The target was an EthD domain-containing protein from Gammaproteobacteria.

Target sequence: MIKAISFIFKKPSLSQDQFIEHYENSHAPLARSILEFSHYERNHILNVYDDNPSCISIFKYSSEELLKKTQKILQDYPKDLKEDELKFMDFDKNYYHFVDEEILSIKKFKYKVFSKKEIHNDQLHGLSINKLTDQDKIIFEYGSELDLSTQFETNTVYFCRNYSS

Starting minibinder sequence: LAVFLEEARRLLREGDADELRRYLREAAADDDPDSEYQLSAEARRRIASYADKMGDEMDEDAAHDVQAFLNWVQLTFEGQ

Structure prediction before any mutation:
Amino acid sequence: MIKAISFIFKKPSLSQDQFIEHYENSHAPLARSILEFSHYERNHILNVYDDNPSCISIFKYSSEELLKKTQKILQDYPKDLKEDELKFMDFDKNYYHFVDEEILSIKKFKYKVFSKKEIHNDQLHGLSINKLTDQDKIIFEYGSELDLSTQFETNTVYFCRNYSS
Amino acid sequence: LAVFLEEARRLLREGDADELRRYLREAAADDDPDSEYQLSAEARRRIASYADKMGDEMDEDAAHDVQAFLNWVQLTFEGQ
């Protein structure tokens, strides 16, 4: 299983609610129709700060062959995908990493937390430890049953509403 | 590859198409096996080809194309 974690930036002209609406109603269905993957989820950030991403998306590929299909599609970038992205993303700020994932739990949660540092909080459930393949850095991934977004007021912790399909 | 992508994306965000094109050509021309870029011969060929077709302006449309290309390079050559 090959995993990529993407950091997606909203156009400054949109509210977070407008960004989420376009992402889930237009962009995610379009990406599913065009791209090849085994898993696609969007984690919309609820504790947004200036210069932060607005969404953390996860793609998983069950094989290198599946990843190569997406590579070929994106080599000649689909016009419909580009046109849609230009409507709501600040695309040149977007970035992603492949990760080596250590799975702690497969339990599904309404909320997820991504953090550059380990968090010790009884209300958070450890899901994955994600070691970046291109840097000596880790992204910790947690689940939450509760909306704890008001408890995180830092640029290093992303509290998210999970959307999977 | 990571050193190359980080600097290319920094230059992309600065919005100077000429500076980015020069950087891409410099990186593509570096065939030193000890290069900090650590680009394969195929990656270098693709980067050089892209640099030759870049326009002179970095409007939103062009910036999307550059980032899409850099994302494709990362997707295709990372872990090689």

Nobody measured binding here: the structures and outcomes alike came from computational prediction.

We began with R13A, in the binder's first helix, where the arginine only grazed the target's D92. By the score, this design was far inferior to the starting sequence, our reference, and the model could not place it reliably on the target. So faint a contact hardly explained that, although a positive charge may have helped near the aspartate.

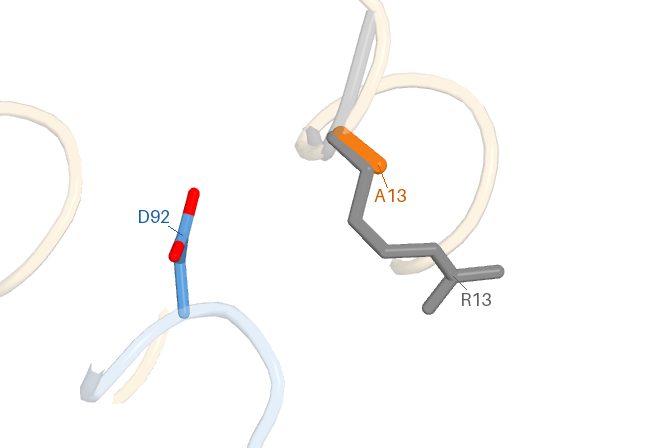
R13A near the target's D92, laid onto the reference pose, with the old side chain gray, the new one orange and target residues blue. Only one of the repeated predictions is pictured each time, with dashes for its possible hydrogen bonds; the text goes by what most predictions agree on, which may be fewer bonds.

Next came A68S+N71P, both in the binder's fourth helix. A68 rested against the target's Y77, while N71 lay against its Y96 and shared a backbone hydrogen bond with it. The predicted effect was strongly negative, and no dependable pose emerged. Proline tends to disrupt a helix, and serine is a more polar neighbor for an aromatic ring, so either replacement could have been responsible.

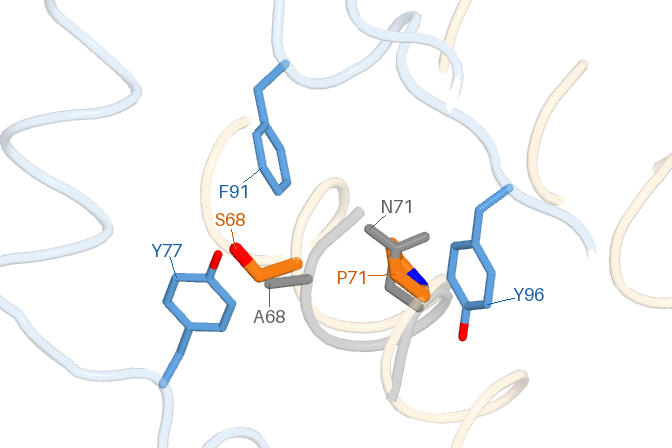
A68S+N71P overlaid on the reference pose, with the target's Y77, F91 and Y96.

A2K+R13H altered two first-helix residues that brushed target aspartates, A2 at D134 and R13 at D92. This design was far inferior by the score, and its position on the target was uncertain. Like alanine, histidine gave up the arginine's reach and dependable charge, which may have mattered, but the new lysine could also have contributed.

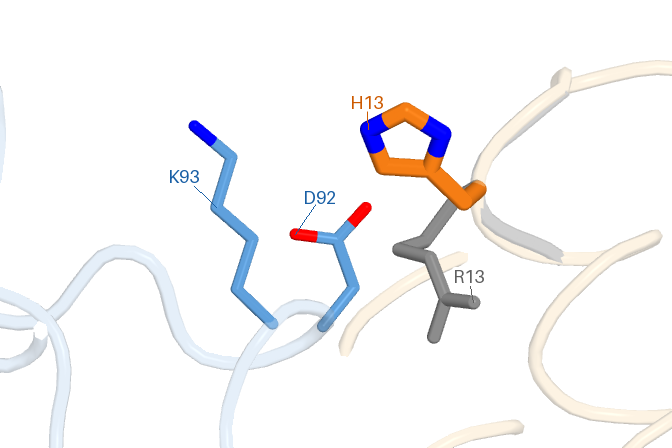
R13H overlaid on the reference pose, with the target's D92 and K93.

D65Y replaced a fourth-helix aspartate that formed a salt bridge with the target's K82. The predicted effect was large and negative. Without a trustworthy pose there were no new contacts to inspect, but a bulky, neutral ring was probably a poor substitute for a small acid facing a lysine.

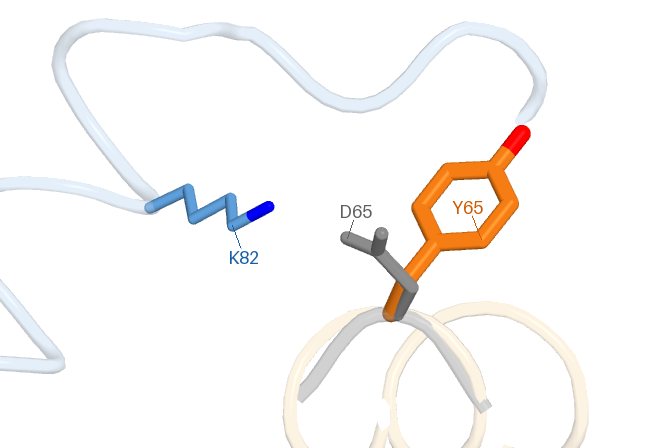
D65Y overlaid on the reference pose, with the target's K82.

One helical turn earlier, we had D61E, at another aspartate that bridged to the target's K82. This design was superior by the score and became the reference. The glutamate lay against K82 without the salt bridge, and the binder's A63 lost contact with the target's D92. Those changes did not readily explain the gain; perhaps the longer side chain fitted the lysine better while keeping a negative charge nearby.

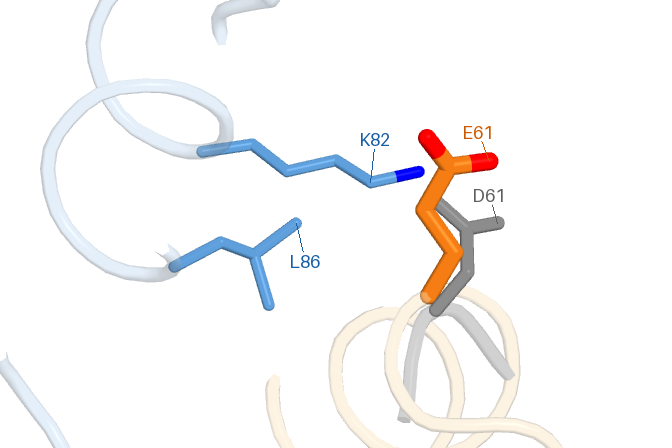
D61E with the target's K82 and L86.

On that background, D65S+L75I changed two fourth-helix positions. D65 still paired with the target's K82, while the binder's L75 touched target residues Q71 and F98 and made backbone hydrogen bonds to Q71 and Y96. The predicted effect was sharply negative, with no reliable placement. Serine, like tyrosine earlier, removed the charge at position 65, and isoleucine branches closer to the backbone than leucine. Either might have spoiled the fit.

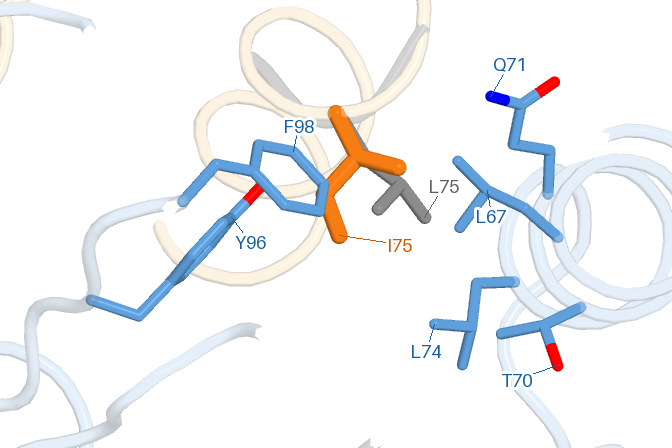
L75I overlaid on the reference pose, with the target's L67, T70, Q71, L74, Y96 and F98.

E61R exchanged the glutamate lying against the target's K82 for arginine. By the score the design was far inferior, and the model settled on no convincing arrangement. Both acids had been accommodated here, so repulsion between the arginine and the lysine was a likely reason.

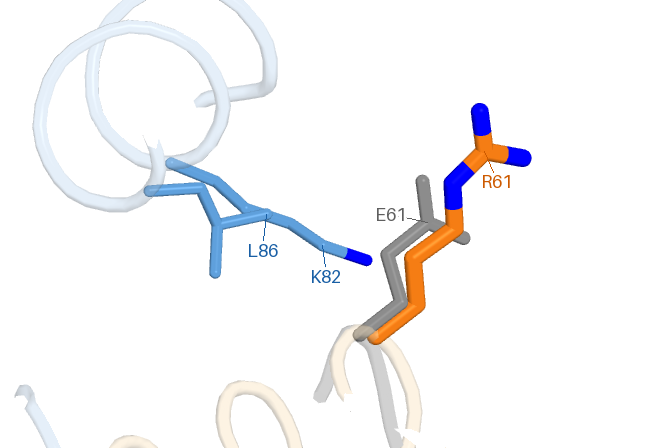
E61R overlaid on the reference pose, with the target's K82 and L86.

G79L lay in the loop after the binder's fourth helix, where the glycine had no consistent contact with the target. The predicted effect was positive, and this became the reference, carrying D61E along. The leucine settled against the target's F98, and the binder's neighboring E78 now touched that ring too. A hydrophobic side chain probably helped by covering aromatic surface that glycine could not reach.

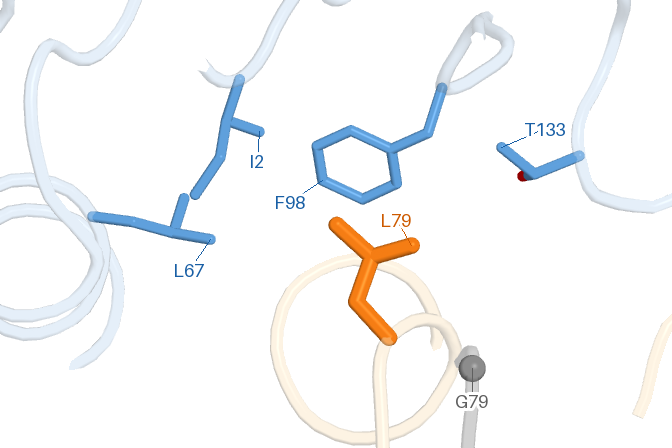
G79L with the target's I2, L67, F98 and T133.

Then came L75V. In the new reference, this binder leucine nestled among the target's L67, T70, Q71 and F98, with backbone hydrogen bonds to Q71 and Y96. The design was inferior by the score. Valine kept those hydrogen bonds and most of the neighbors, but traded the target's T70 for its L74, while the binder's A2 came to rest on the target's D134. The shorter, beta-branched side chain probably filled the site less well, and it is also less suited to a helix.

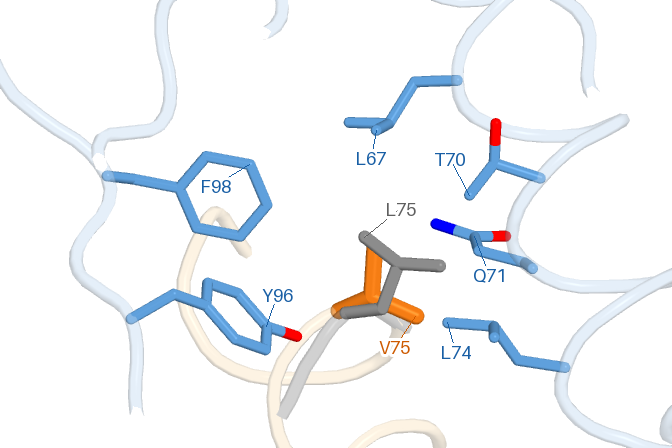
L75V with the target's L67, T70, Q71, L74, Y96 and F98.

E60S+L79N reached both ends of the interface. In the binder's fourth helix, E60 formed a salt bridge with the target's K11 and leaned on its L86; in the loop, L79 covered the target's F98. Here the predicted effect was strongly negative. Serine only skimmed L86, and asparagine found no lasting partner. A charge pair and a hydrophobic contact had vanished together, so the cost could not be divided between them.

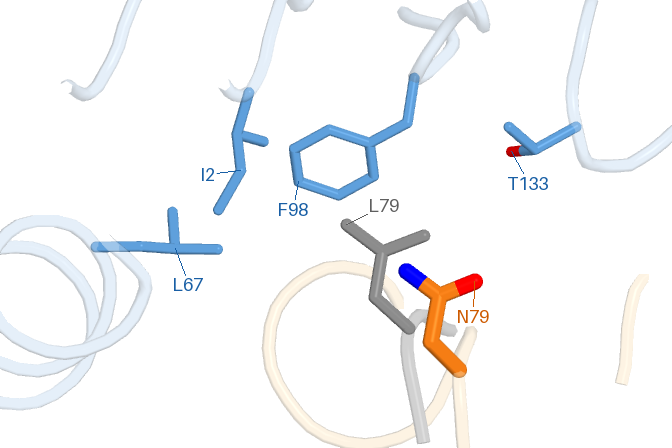
L79N with the target's I2, L67, F98 and T133.

E61D+E78A restored the original aspartate at one position and shortened a loop residue at the other. The binder's E61 lay against the target's K82, while E78 touched the target's F98, hydrogen-bonded to T133 and sat near the like-charged D134. By the score this design was about level with the reference, which we kept. D61 regained its salt bridge and A78 still touched F98, although the binder's L75 no longer did. Relief from the repulsion may have offset the lost hydrogen bond and the return to aspartate, but neither replacement was tested alone on this background.

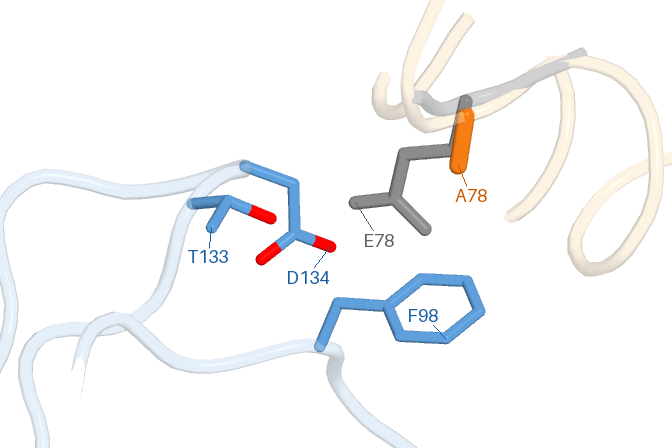
E78A with the target's F98, T133 and D134.

Q67G removed a fourth-helix side chain that lay against the target's F91 and D92 and hydrogen-bonded to the backbone of F91, D92 and N94. The predicted effect was roughly neutral, and the reference stood. Glycine retained just a faint contact with F91. The contacts did not explain this tolerance, a reminder that a well-connected residue can add little to a prediction.

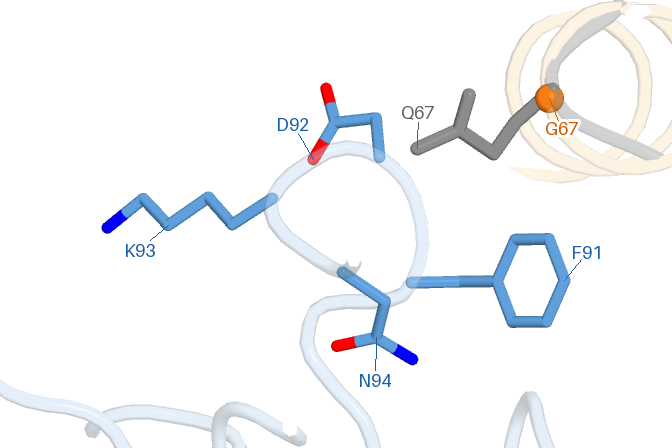
Q67G with the target's F91, D92, K93 and N94.

E78P returned to the binder glutamate beside the target's F98, T133 and D134. This design proved far inferior by the score. Proline made no persistent contact, and the binder's L79 also came away from F98. Since alanine had been tolerated here, albeit alongside E61D, the likelier problem was that proline constrained the backbone and displaced the loop.

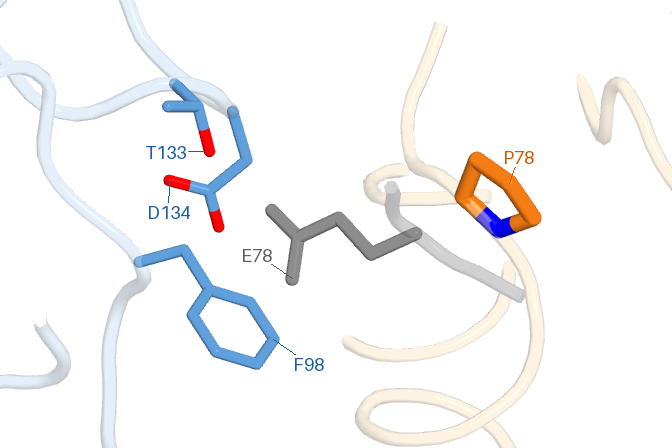
E78P with the target's F98, T133 and D134.

L1M+R46E involved the binder's first residue, which had no regular target contact, and a third-helix arginine that just reached the target's Q75. The predicted effect was positive, making this the reference. Neither new residue held a contact with the target. Elsewhere, the binder's A2 came against the target's D134, and E78 lost its hydrogen bond to T133. These shifts offered no clear explanation, and neither replacement could be credited alone.

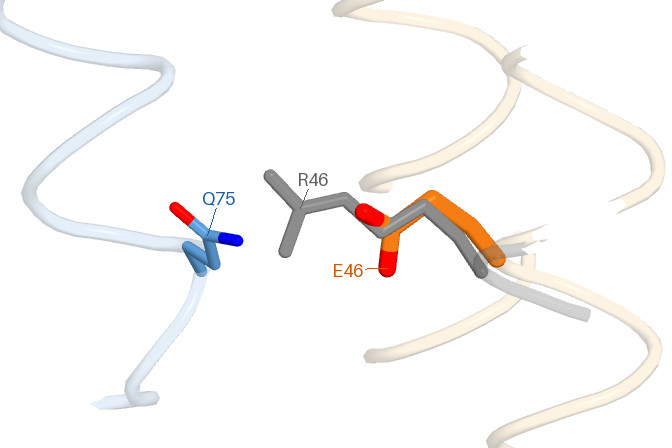
R46E with the target's Q75.

E60I+L75V acted on two fourth-helix residues. E60 paired with the target's K11 and touched its L86, while L75 sat among the target's L67, T70, Q71 and F98, its backbone bonded to Q71 and Y96. By the score the design was far inferior, and it could not be placed with confidence. Valine alone had already been unfavorable, and isoleucine, which cannot form the salt bridge, may have added to the cost.

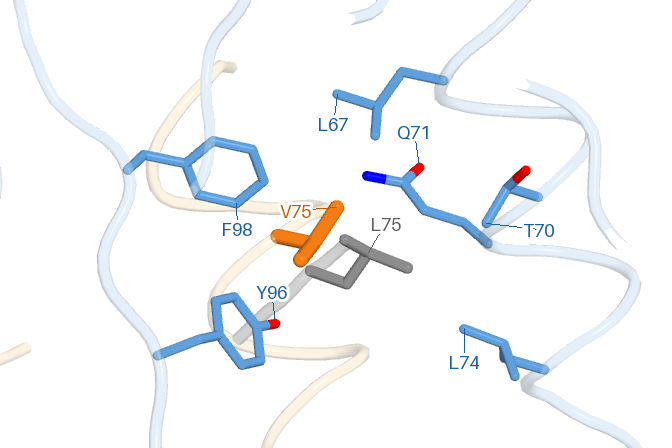
L75V with the target's L67, T70, Q71, L74, Y96 and F98.

The best design overall therefore carried L1M+R46E+D61E+G79L. It was far superior to the starting minibinder by the score, and its interface was predicted with confidence.

Final sequence: MAVFLEEARRLLREGDADELRRYLREAAADDDPDSEYQLSAEARREIASYADKMGDEMDEEAAHDVQAFLNWVQLTFELQ

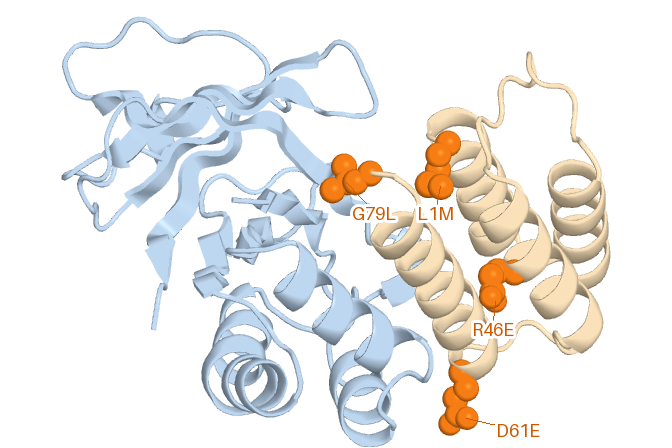
The final complex, with the target pale blue, the binder pale orange and side chains differing from the start as orange spheres.

So what did this target want? The predictions favored an interface carried by the binder's fourth helix and the loop after it. At one end they favored acids facing target lysines: E60 for K11, and E61 and D65 for K82. The evidence for E60 came only from paired replacements. At the other end they favored leucine at binder position 75, among the target's L67, T70, Q71 and F98, and at position 79, which in the final model covered F98 and T133.

Between those ends, the binder's H64 lay among the target's Y77, K82, L86 and F91 and hydrogen-bonded to E85. Binder A68 met the target's Y77, binder N71 and Q74 engaged its Y96, and binder W72 rested on its L74 and Q75. None of these was changed alone, so their importance was inferred mainly from the modelled structure. The predictions also favored keeping the binder's R13, which ended up against the target's D92 and K93, while binder position 67 tolerated even glycine.

What the predictions disfavored in the binder was arginine at 61, loss of the acid at 65, valine at 75 and proline at 78. Proline at 71, isoleucine at 75 and asparagine at 79 also looked worth avoiding, although each was seen only alongside another replacement.